Engineer: The target is a ketosteroid isomerase-like protein from Actinomycetes: MSTTTTSTALDVVSAYHAAWTSGDLDSAIALVADDVVVHAPGEDVIGKEAYREYLGGFLQIMTGHTPLAAFGDDQQAVLFYFPHTPVTQSAPASERFVVSDGKIKESHLVFDRLSYAPPEEAH

The starting binder is this nanobody: EVQLVESGGGLVQPGRSLTLSCAASGFTIDDYLVGWYRQAPGKQRELVAAIYYGVTYYADSVKGRFTISRDNAKNSIYLQMNSLRPEDTALYYCAAFDLDNPFKKYWGQGTQVTVSS

Structure prediction before any mutation:
């Protein structure tokens, strides 16, 4: 079987990331497979519509982002970046993506949940 | 049963002040990131101010004029809006977000603020 790739997984993921971080959720979700599985902290997010709600929810509190690194090959890509929120601008996030047929089919989301924990020292 | 109810909107002249209130019921706001958003006709909704415990955030367009505060005993959040301008005219919403569970969020119905010269 012969395959010709016009874009790498990194190309797809970069377009996806640029779209949603700029608030263009429609364009971002167009690059996501209907049967996507996202392994997020807590619970998995299954399916394109659930993922749209998850991502849209986070966008409501985002105030910007700082990209740090991006790597990928023909099938996978990894992004490392710092989302900015009212709580912090220095909590890192990383996402590893699997791309098939030009669409994101799977991802793993890692972020520092402790940075979003209550800042109070008294109980 | 869970509600966020905004109040305090109205029609004011430029340069005047308003205080918006947001009362929560059915949950406690203590551990939520709570914010005020606004949406003017034909524009996207924007985050205006947010508070999470003692940490506050303000959009550049309102810094120095708006102050967010919370009263956990009254389960309420406030937005003091000073030096109002016509461009502050919008429907103002209160929202609460559970940062440990980002799918858990609540929105109010909105209160209209109109600044007319």
């Amino acid at each position: 079987m012969s395959t010709t790739t016009t874009s790498t997984a990194l190309d797809v993921v970069s377009a996806y990331h640029a779209a949603w971080t700029s608030g263009d959720l429609d364009s971002a979700i167009a690059l996501v497979a209907d049967d996507v599985v996202v392994h997020a902290p807590g619970e998995d997010v299954i399916g394109k519509e659930a993922y749209r709600e998850y991502l849209g929810g986070f966008l409501q509190i985002m105030t910007g982002h700082t990209p740090l690194a991006a790597f990928g090959d023909d099938q996978q890509a990894v992004l490392f970046y710092f989302p900015h929120t009212p709580v912090t601008q220095s909590a890192p996030a990383s996402e590893r993506f699997v791309v098939s047929d030009g669409k994101i089919k799977e991802s793993h989301l890692v972020f520092d949940r402790l940075s979003y924990a209550p800042p109070e020292e008294a109980h | 049963e869970v509600q966020l109810v905004e109040s305090g909107g109205g029609l004011v002249q430029p340069g005047r002040s308003l205080t918006l209130s947001c009362a929560a019921s059915g949950f406690t706001i203590d551990d939520y990131l709570v914010g005020w958003y606004r949406q003017a006709p034909g524009k996207q909704r924007e985050l205006v101010a947010a508070i999470y415990y003692g940490v506050t955030y303000y959009a550049d367009s309102v810094k120095g004029r708006f102050t967010i505060s919370r009263d956990n005993a009254k389960n309420s959040i406030y937005l003091q809006m000073n030096s109002l301008r016509p461009e502050d005219t919008a429907l103002y919403y209160c929202a609460a977000f559970d940062l440990d569970n980002p799918f858990k969020k609540y929105w109010g119905q909105g209160t209209q603020v109109t600044v007319s010269s």

Numbering each chain sequentially, where do they meet?

Analyst: Every structure and binding outcome here is computed, and none is measured. The binder's CDR3 lies along the target helix bearing Glu53, Tyr54, Gln60 and Ile61, with framework residues Tyr37 and Trp107 also meeting Gln60. CDR1 and CDR2 cover the target loop at Pro86 and Val87. Binder Tyr52 hydrogen-bonds to the backbone of target Tyr116, and binder Tyr53 rests on target Pro118 and Pro119.

Engineer: How does Y53N+K105E fare?

Analyst: It is expected to reduce affinity. Binder Asn53 keeps target Pro119 but loses Pro118, plausibly because a small amide covers prolines less well than an aromatic ring. Binder position 105 only grazes the helix with either charge. The starting design remains the incumbent.

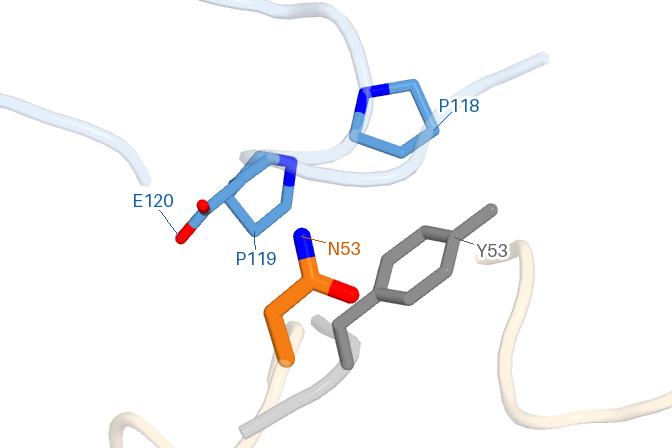
Y53N beside target Pro118, Pro119 and Glu120, with the old side chain gray, the new one orange and the target blue. These views use one predicted model apiece and draw its polar contacts as dashes; the discussion ignores those that don't recur across predictions.

Engineer: And V55I+K105E?

Analyst: This candidate is predicted to be advantageous and becomes the incumbent. Binder Ile55, like valine, only brushes target Pro86 and Val87, so contacts don't explain the gain. Both candidates so far carry K105E, so their difference lies at binder positions 53 and 55.

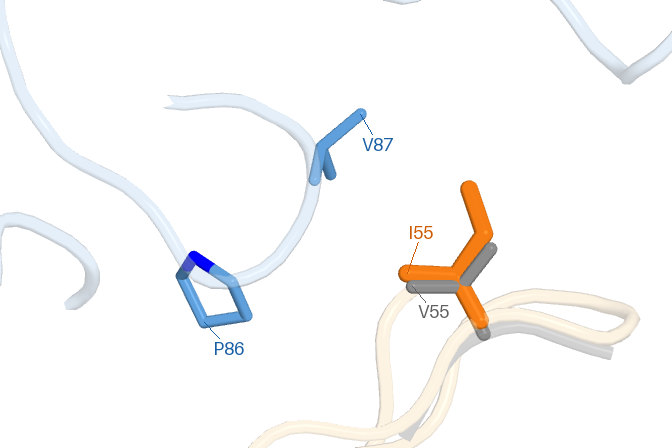
V55I beside target Pro86 and Val87.

Engineer: What about adding N101K+F103Y?

Analyst: It is predicted to be tolerated, leaving the incumbent in place. Binder Lys101 gives up only faint contacts, while the ring at 103 shifts from target Gly57 and Ile61 to Tyr54, perhaps an even trade.

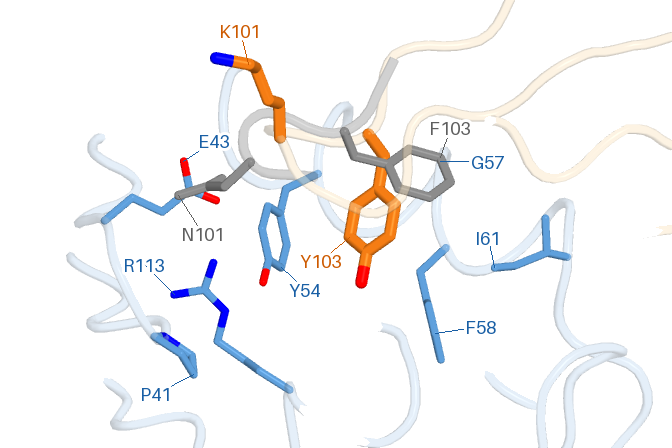
N101K+F103Y near target Glu43, Tyr54, Gly57 and Ile61.

Engineer: Y52D+Y53R+L99Y?

Analyst: That is predicted to be severely damaging. No reliable pose emerges, so the new contacts are unknown. Charges replace the two rings that cover target Val87, Pro118 and Pro119, probably a poor match for that nonpolar surface, though L99Y may contribute.

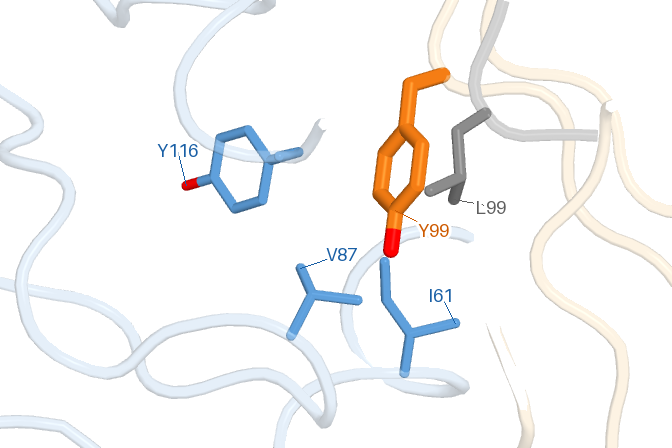
L99Y near target Ile61, Val87 and Tyr116.

Engineer: What does Y52I+E105Q do?

Analyst: It is expected to reduce affinity sharply. Binder Ile52 has no hydroxyl for the backbone of target Tyr116 and hardly reaches Val87. Binder Tyr53 picks up a bond to that backbone, apparently without compensating, and Gln105 only skims the helix.

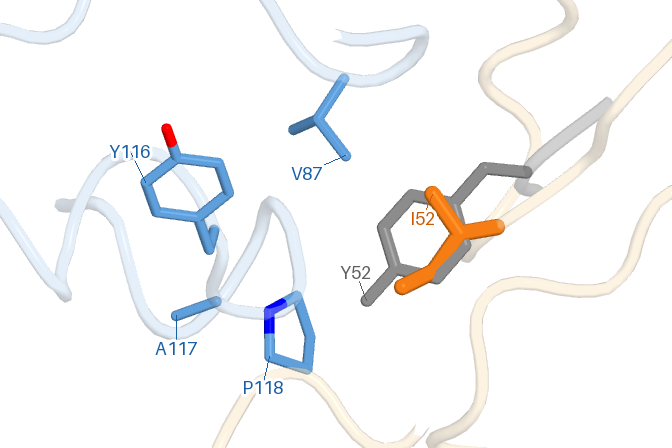
Y52I beside target Val87, Tyr116, Ala117 and Pro118.

Engineer: And Y53V+F103S?

Analyst: This pair is predicted to be very damaging. Binder Val53 loses target Pro119, and binder Ser103 meets target Glu53 instead of Gly57 and Ile61. Each swap removes a broad ring, so either could be responsible.

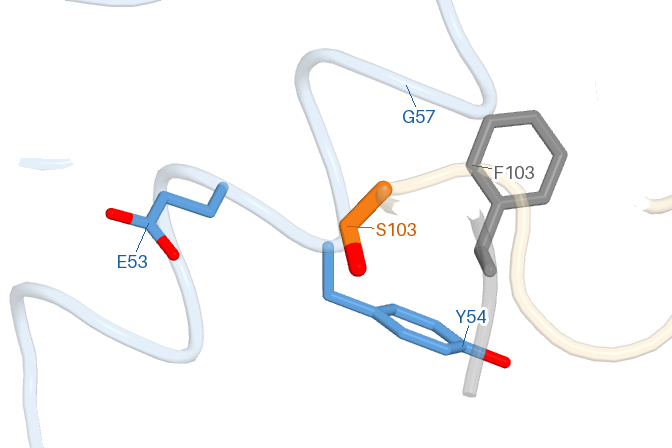
F103S near target Glu53, Tyr54 and Gly57, with the old binder laid onto the new pose.

Engineer: How about V34A+P102Q?

Analyst: It is expected to enhance affinity, and both swaps carry forward. Where proline has no lasting contact, binder Gln102 hydrogen-bonds to the backbone of target Glu43 and lies against Tyr54. Binder Phe103 also gains target Phe58 and Phe111. Glutamine's reach and amide offer a likely explanation, but binder Ala34, off the interface, could help indirectly.

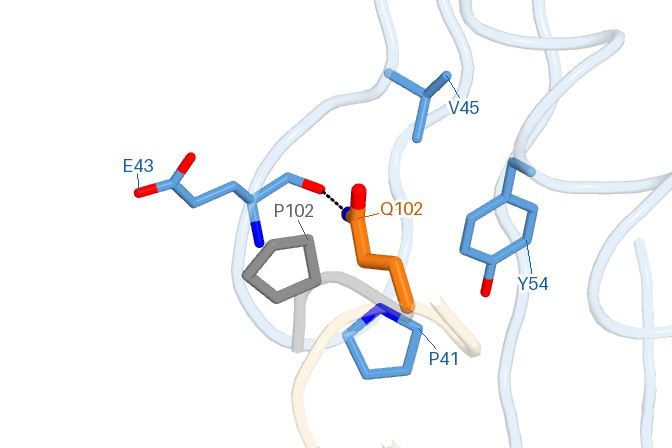
P102Q beside target Pro41, Glu43, Val45 and Tyr54.

Engineer: Y57R+F97S+F103T?

Analyst: The combination is predicted to be highly damaging, and its pose is uncertain. It removes three binder rings that cover target Thr63 and Pro86, Gln60 and Ile61, and the patch around Phe58. Lost hydrophobic burial is the probable cause.

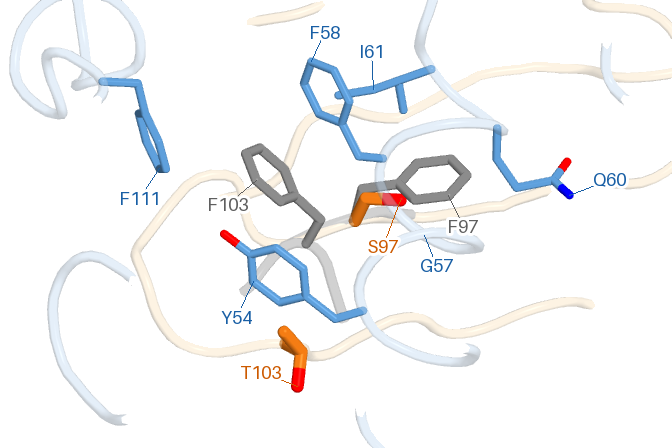
F97S+F103T near target Tyr54, Phe58, Gln60 and Ile61, with the variant laid onto the earlier pose.

Engineer: What happens with Y57W+F103M?

Analyst: These swaps are expected to reduce affinity. Binder Trp57 keeps target Thr63 and Pro86, while binder Met103 holds the helix but loses target Phe111. A flexible chain may fill this aromatic patch less well, though tryptophan's bulk could also matter.

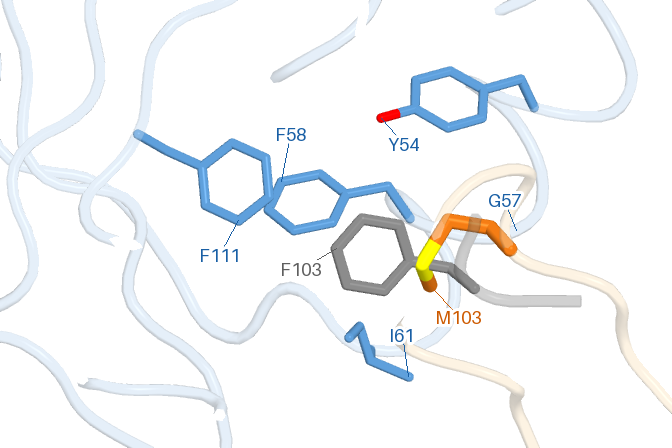
F103M among target Tyr54, Phe58, Ile61 and Phe111.

Engineer: And Y53T+F103L?

Analyst: It is predicted to be strongly damaging. Binder Thr53 still meets target Pro118 and Pro119 but loses His123. Binder Leu103 retains only target Gly57 and Phe58, dropping Tyr54, Ile61 and Phe111, which suggests that size and shape matter alongside hydrophobicity.

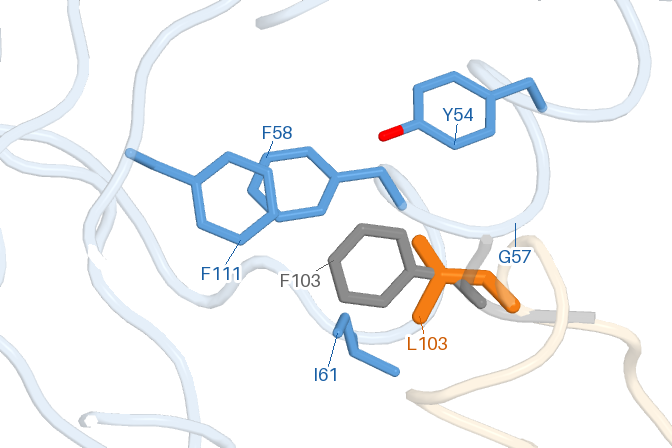
F103L among target Tyr54, Gly57, Phe58, Ile61 and Phe111.

Engineer: How does F97I+D100M compare?

Analyst: It is predicted to be advantageous, giving a new incumbent. Binder Ile97 keeps target Ile61 while releasing Gln60. Binder Met100 settles on target Ala117, whereas aspartate only grazes Arg113. Binder Tyr53, Leu99 and Phe103 gain target Ala122, Val87 and Tyr116, respectively, so broader nonpolar packing may explain the pair's benefit.

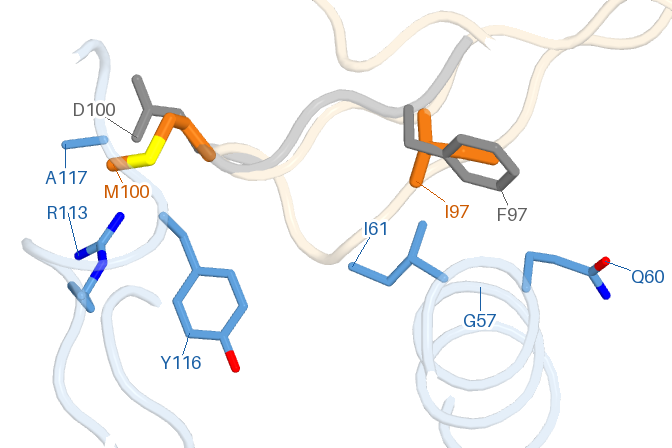
F97I+D100M near target Gln60, Ile61, Arg113 and Ala117.

Engineer: M100L+Q102G?

Analyst: Predicted affinity is about unchanged, so the incumbent stays. Binder Leu100 contacts target Tyr116 and Ala117, and its backbone hydrogen-bonds to Arg113. Binder Gly102 loses the bond to target Glu43 and most contact with Tyr54. Gain and loss may cancel.

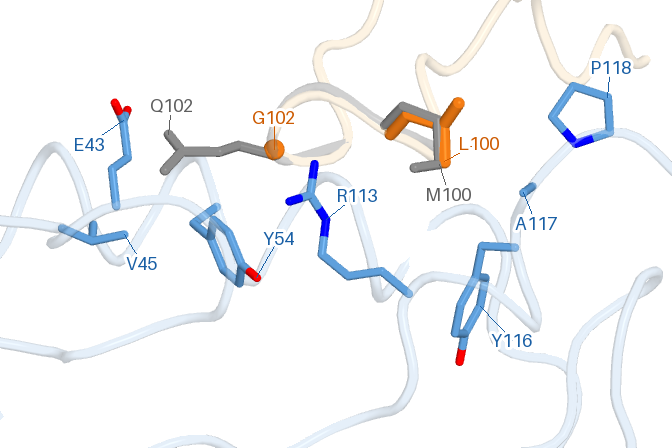
M100L+Q102G near target Glu43, Tyr54, Arg113 and Tyr116.

Engineer: What about M100Q+Q102R?

Analyst: This candidate is predicted to be tolerated, without displacing the incumbent. Binder Arg102 forms a salt bridge with target Glu43 and bonds to the backbone of Asp44. Binder Gln100 trades target Ala117 for a bond to the Tyr116 backbone, and binder Phe103 loses target Phe111. The polar gains may merely repay lost packing and the cost of shedding water.

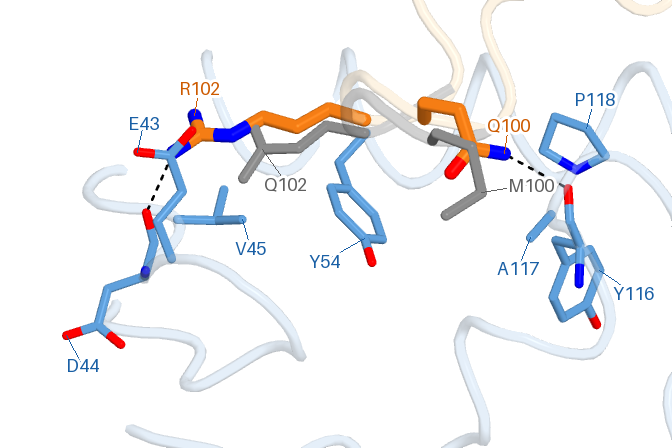
M100Q+Q102R near target Glu43, Asp44, Tyr54 and Tyr116.

Engineer: And L33V+Q102M?

Analyst: The pair is expected to reduce affinity. The shorter binder Val33 keeps target Ile61 but loses Pro86, and CDR2 sheds some packing. Binder Met102 touches target Glu43, Val45 and Tyr54 without glutamine's hydrogen bond. Either swap could account for the decline.

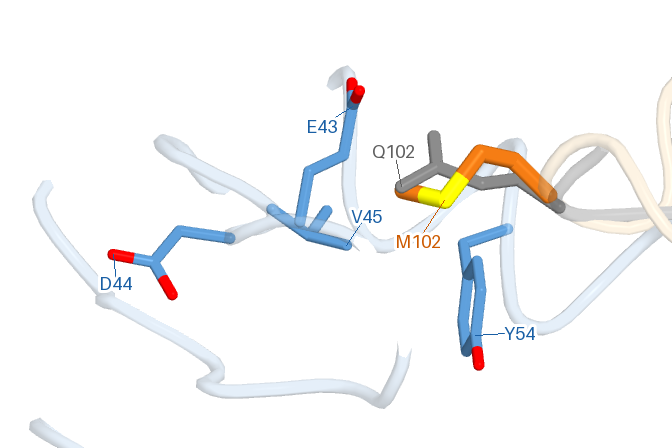
Q102M beside target Glu43, Asp44, Val45 and Tyr54.

Engineer: G54T+L99P+Q102L?

Analyst: Together they are predicted to be damaging. Binder Pro99 loses target Val87 and may constrain CDR3, while binder Leu102 forfeits the bond to target Glu43. Binder position 54 makes no stable contact before or after.

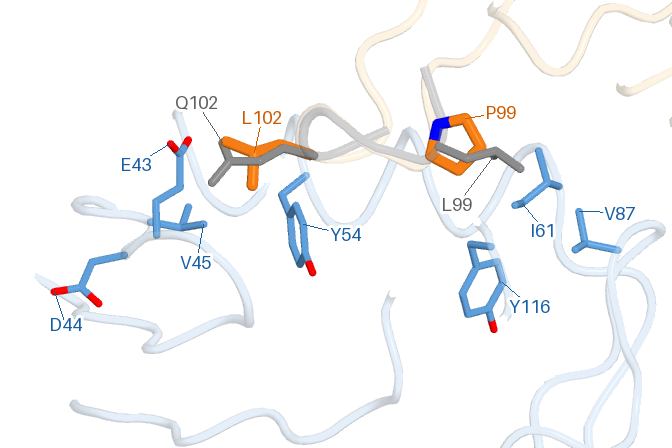
L99P+Q102L near target Glu43, Tyr54, Val87 and Tyr116.

Engineer: What comes of Y57S+E105L?

Analyst: It is expected to reduce affinity greatly. Binder Ser57 loses target Thr63. In the incumbent, binder Glu105 now hydrogen-bonds to the backbone of target Gly57; leucine preserves the packing there but not the bond. Binder Leu99 and Phe103 also lose contacts, suggesting wider loosening.

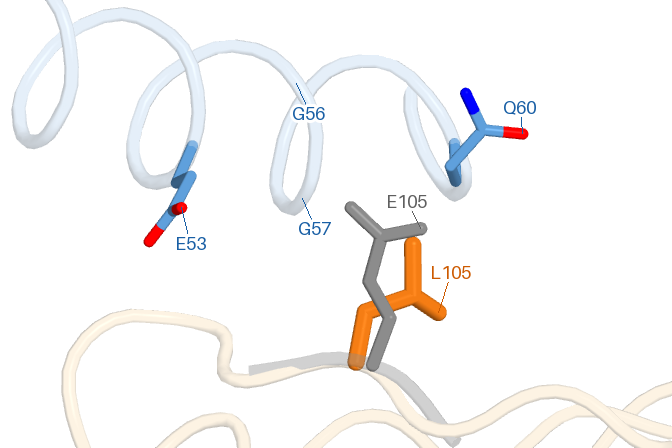
E105L beside target Glu53, Gly56, Gly57 and Gln60.

Engineer: And Y52F+F103L+E105Y?

Analyst: This candidate is predicted to be severely damaging. Binder Phe52 keeps its packing but lacks the hydroxyl that bonds to target Tyr116. Binder Tyr105 loses the bond to target Gly57, and binder Leu103 again reaches only target Gly57 and Phe58. The three effects cannot be separated.

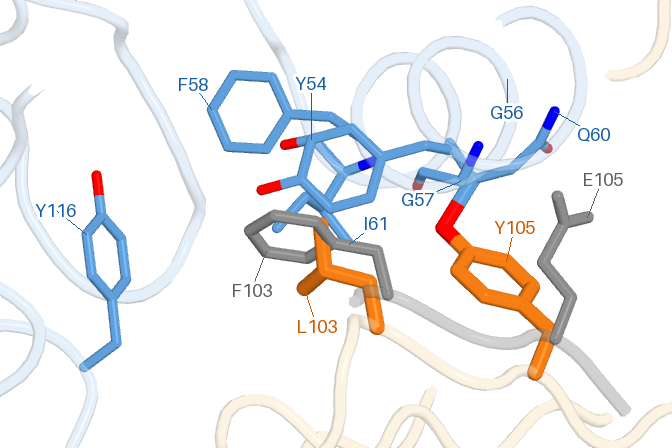
F103L+E105Y near target Tyr54, Gly57, Phe58 and Gln60.

Engineer: How about D30G+L33F+T56I?

Analyst: It is expected to enhance affinity and becomes the incumbent. Binder Phe33 keeps target Ile61 and Pro86 and adds Val87, plausibly filling the nonpolar space between helix and loop. Binder positions 30 and 56 stay off the interface, though indirect effects are possible.

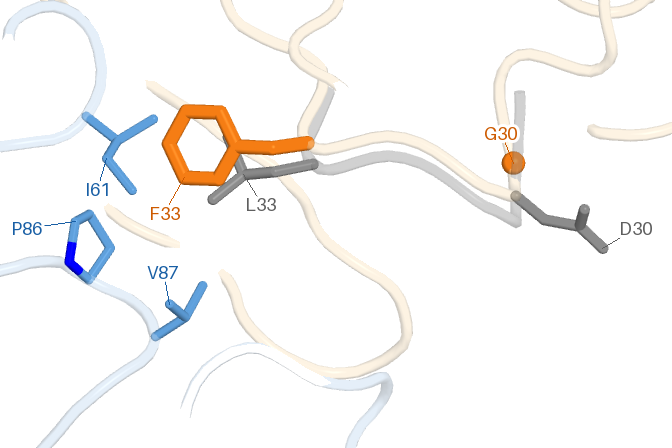
D30G+L33F with target Ile61, Pro86 and Val87.

Engineer: Which design is best overall?

Analyst: That one, carrying D30G+L33F+V34A+V55I+T56I+F97I+D100M+P102Q+K105E. Its interface is confidently modelled, and the swaps together are expected to enhance affinity greatly over the start. Its sequence is: EVQLVESGGGLVQPGRSLTLSCAASGFTIGDYFAGWYRQAPGKQRELVAAIYYGIIYYADSVKGRFTISRDNAKNSIYLQMNSLRPEDTALYYCAAIDLMNQFKEYWGQGTQVTVSS

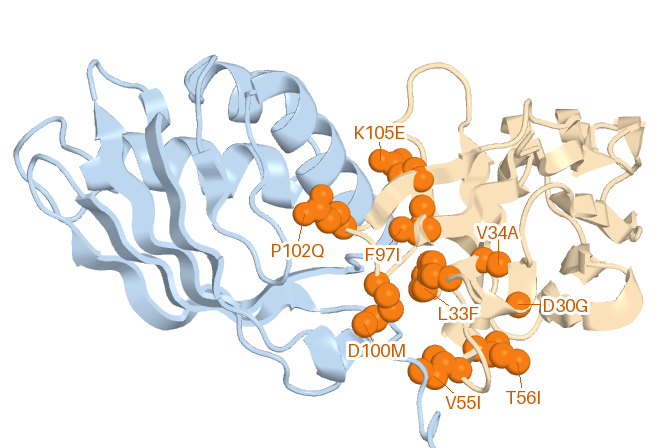
The final complex, target pale blue and binder pale orange, with side chains that differ from the start as orange spheres.

Engineer: So what does this target want from a binder?

Analyst: The predictions favor broad nonpolar packing, secured by hydrogen bonds to the target's backbone. Since the swaps come in groups, each position's preference is an inference.

Aromatic rings appear to carry the interface. Binder Phe103 fits among target Tyr54, Phe58, Ile61 and Phe111, and binder Phe33 spans target Ile61, Pro86 and Val87. Binder Tyr53 covers target Pro118 and Pro119, and binder Tyr57 covers target Thr63 and Pro86. Nonaromatic hydrophobic side chains suit binder positions 55, 97, 99 and 100.

For hydrogen bonds, binder Tyr37, Tyr52, Gln102 and Glu105 reach the backbones of target Gln60, Tyr116, Glu43 and Gly57, respectively. Binder positions 100 and 102 allow some variation together, though an added salt bridge brings no net predicted gain.

The predictions disfavor replacing binder Tyr52, Tyr53 or Tyr57, removing the ring at 103, shortening 33, or putting hydrophobic side chains at 102 or 105.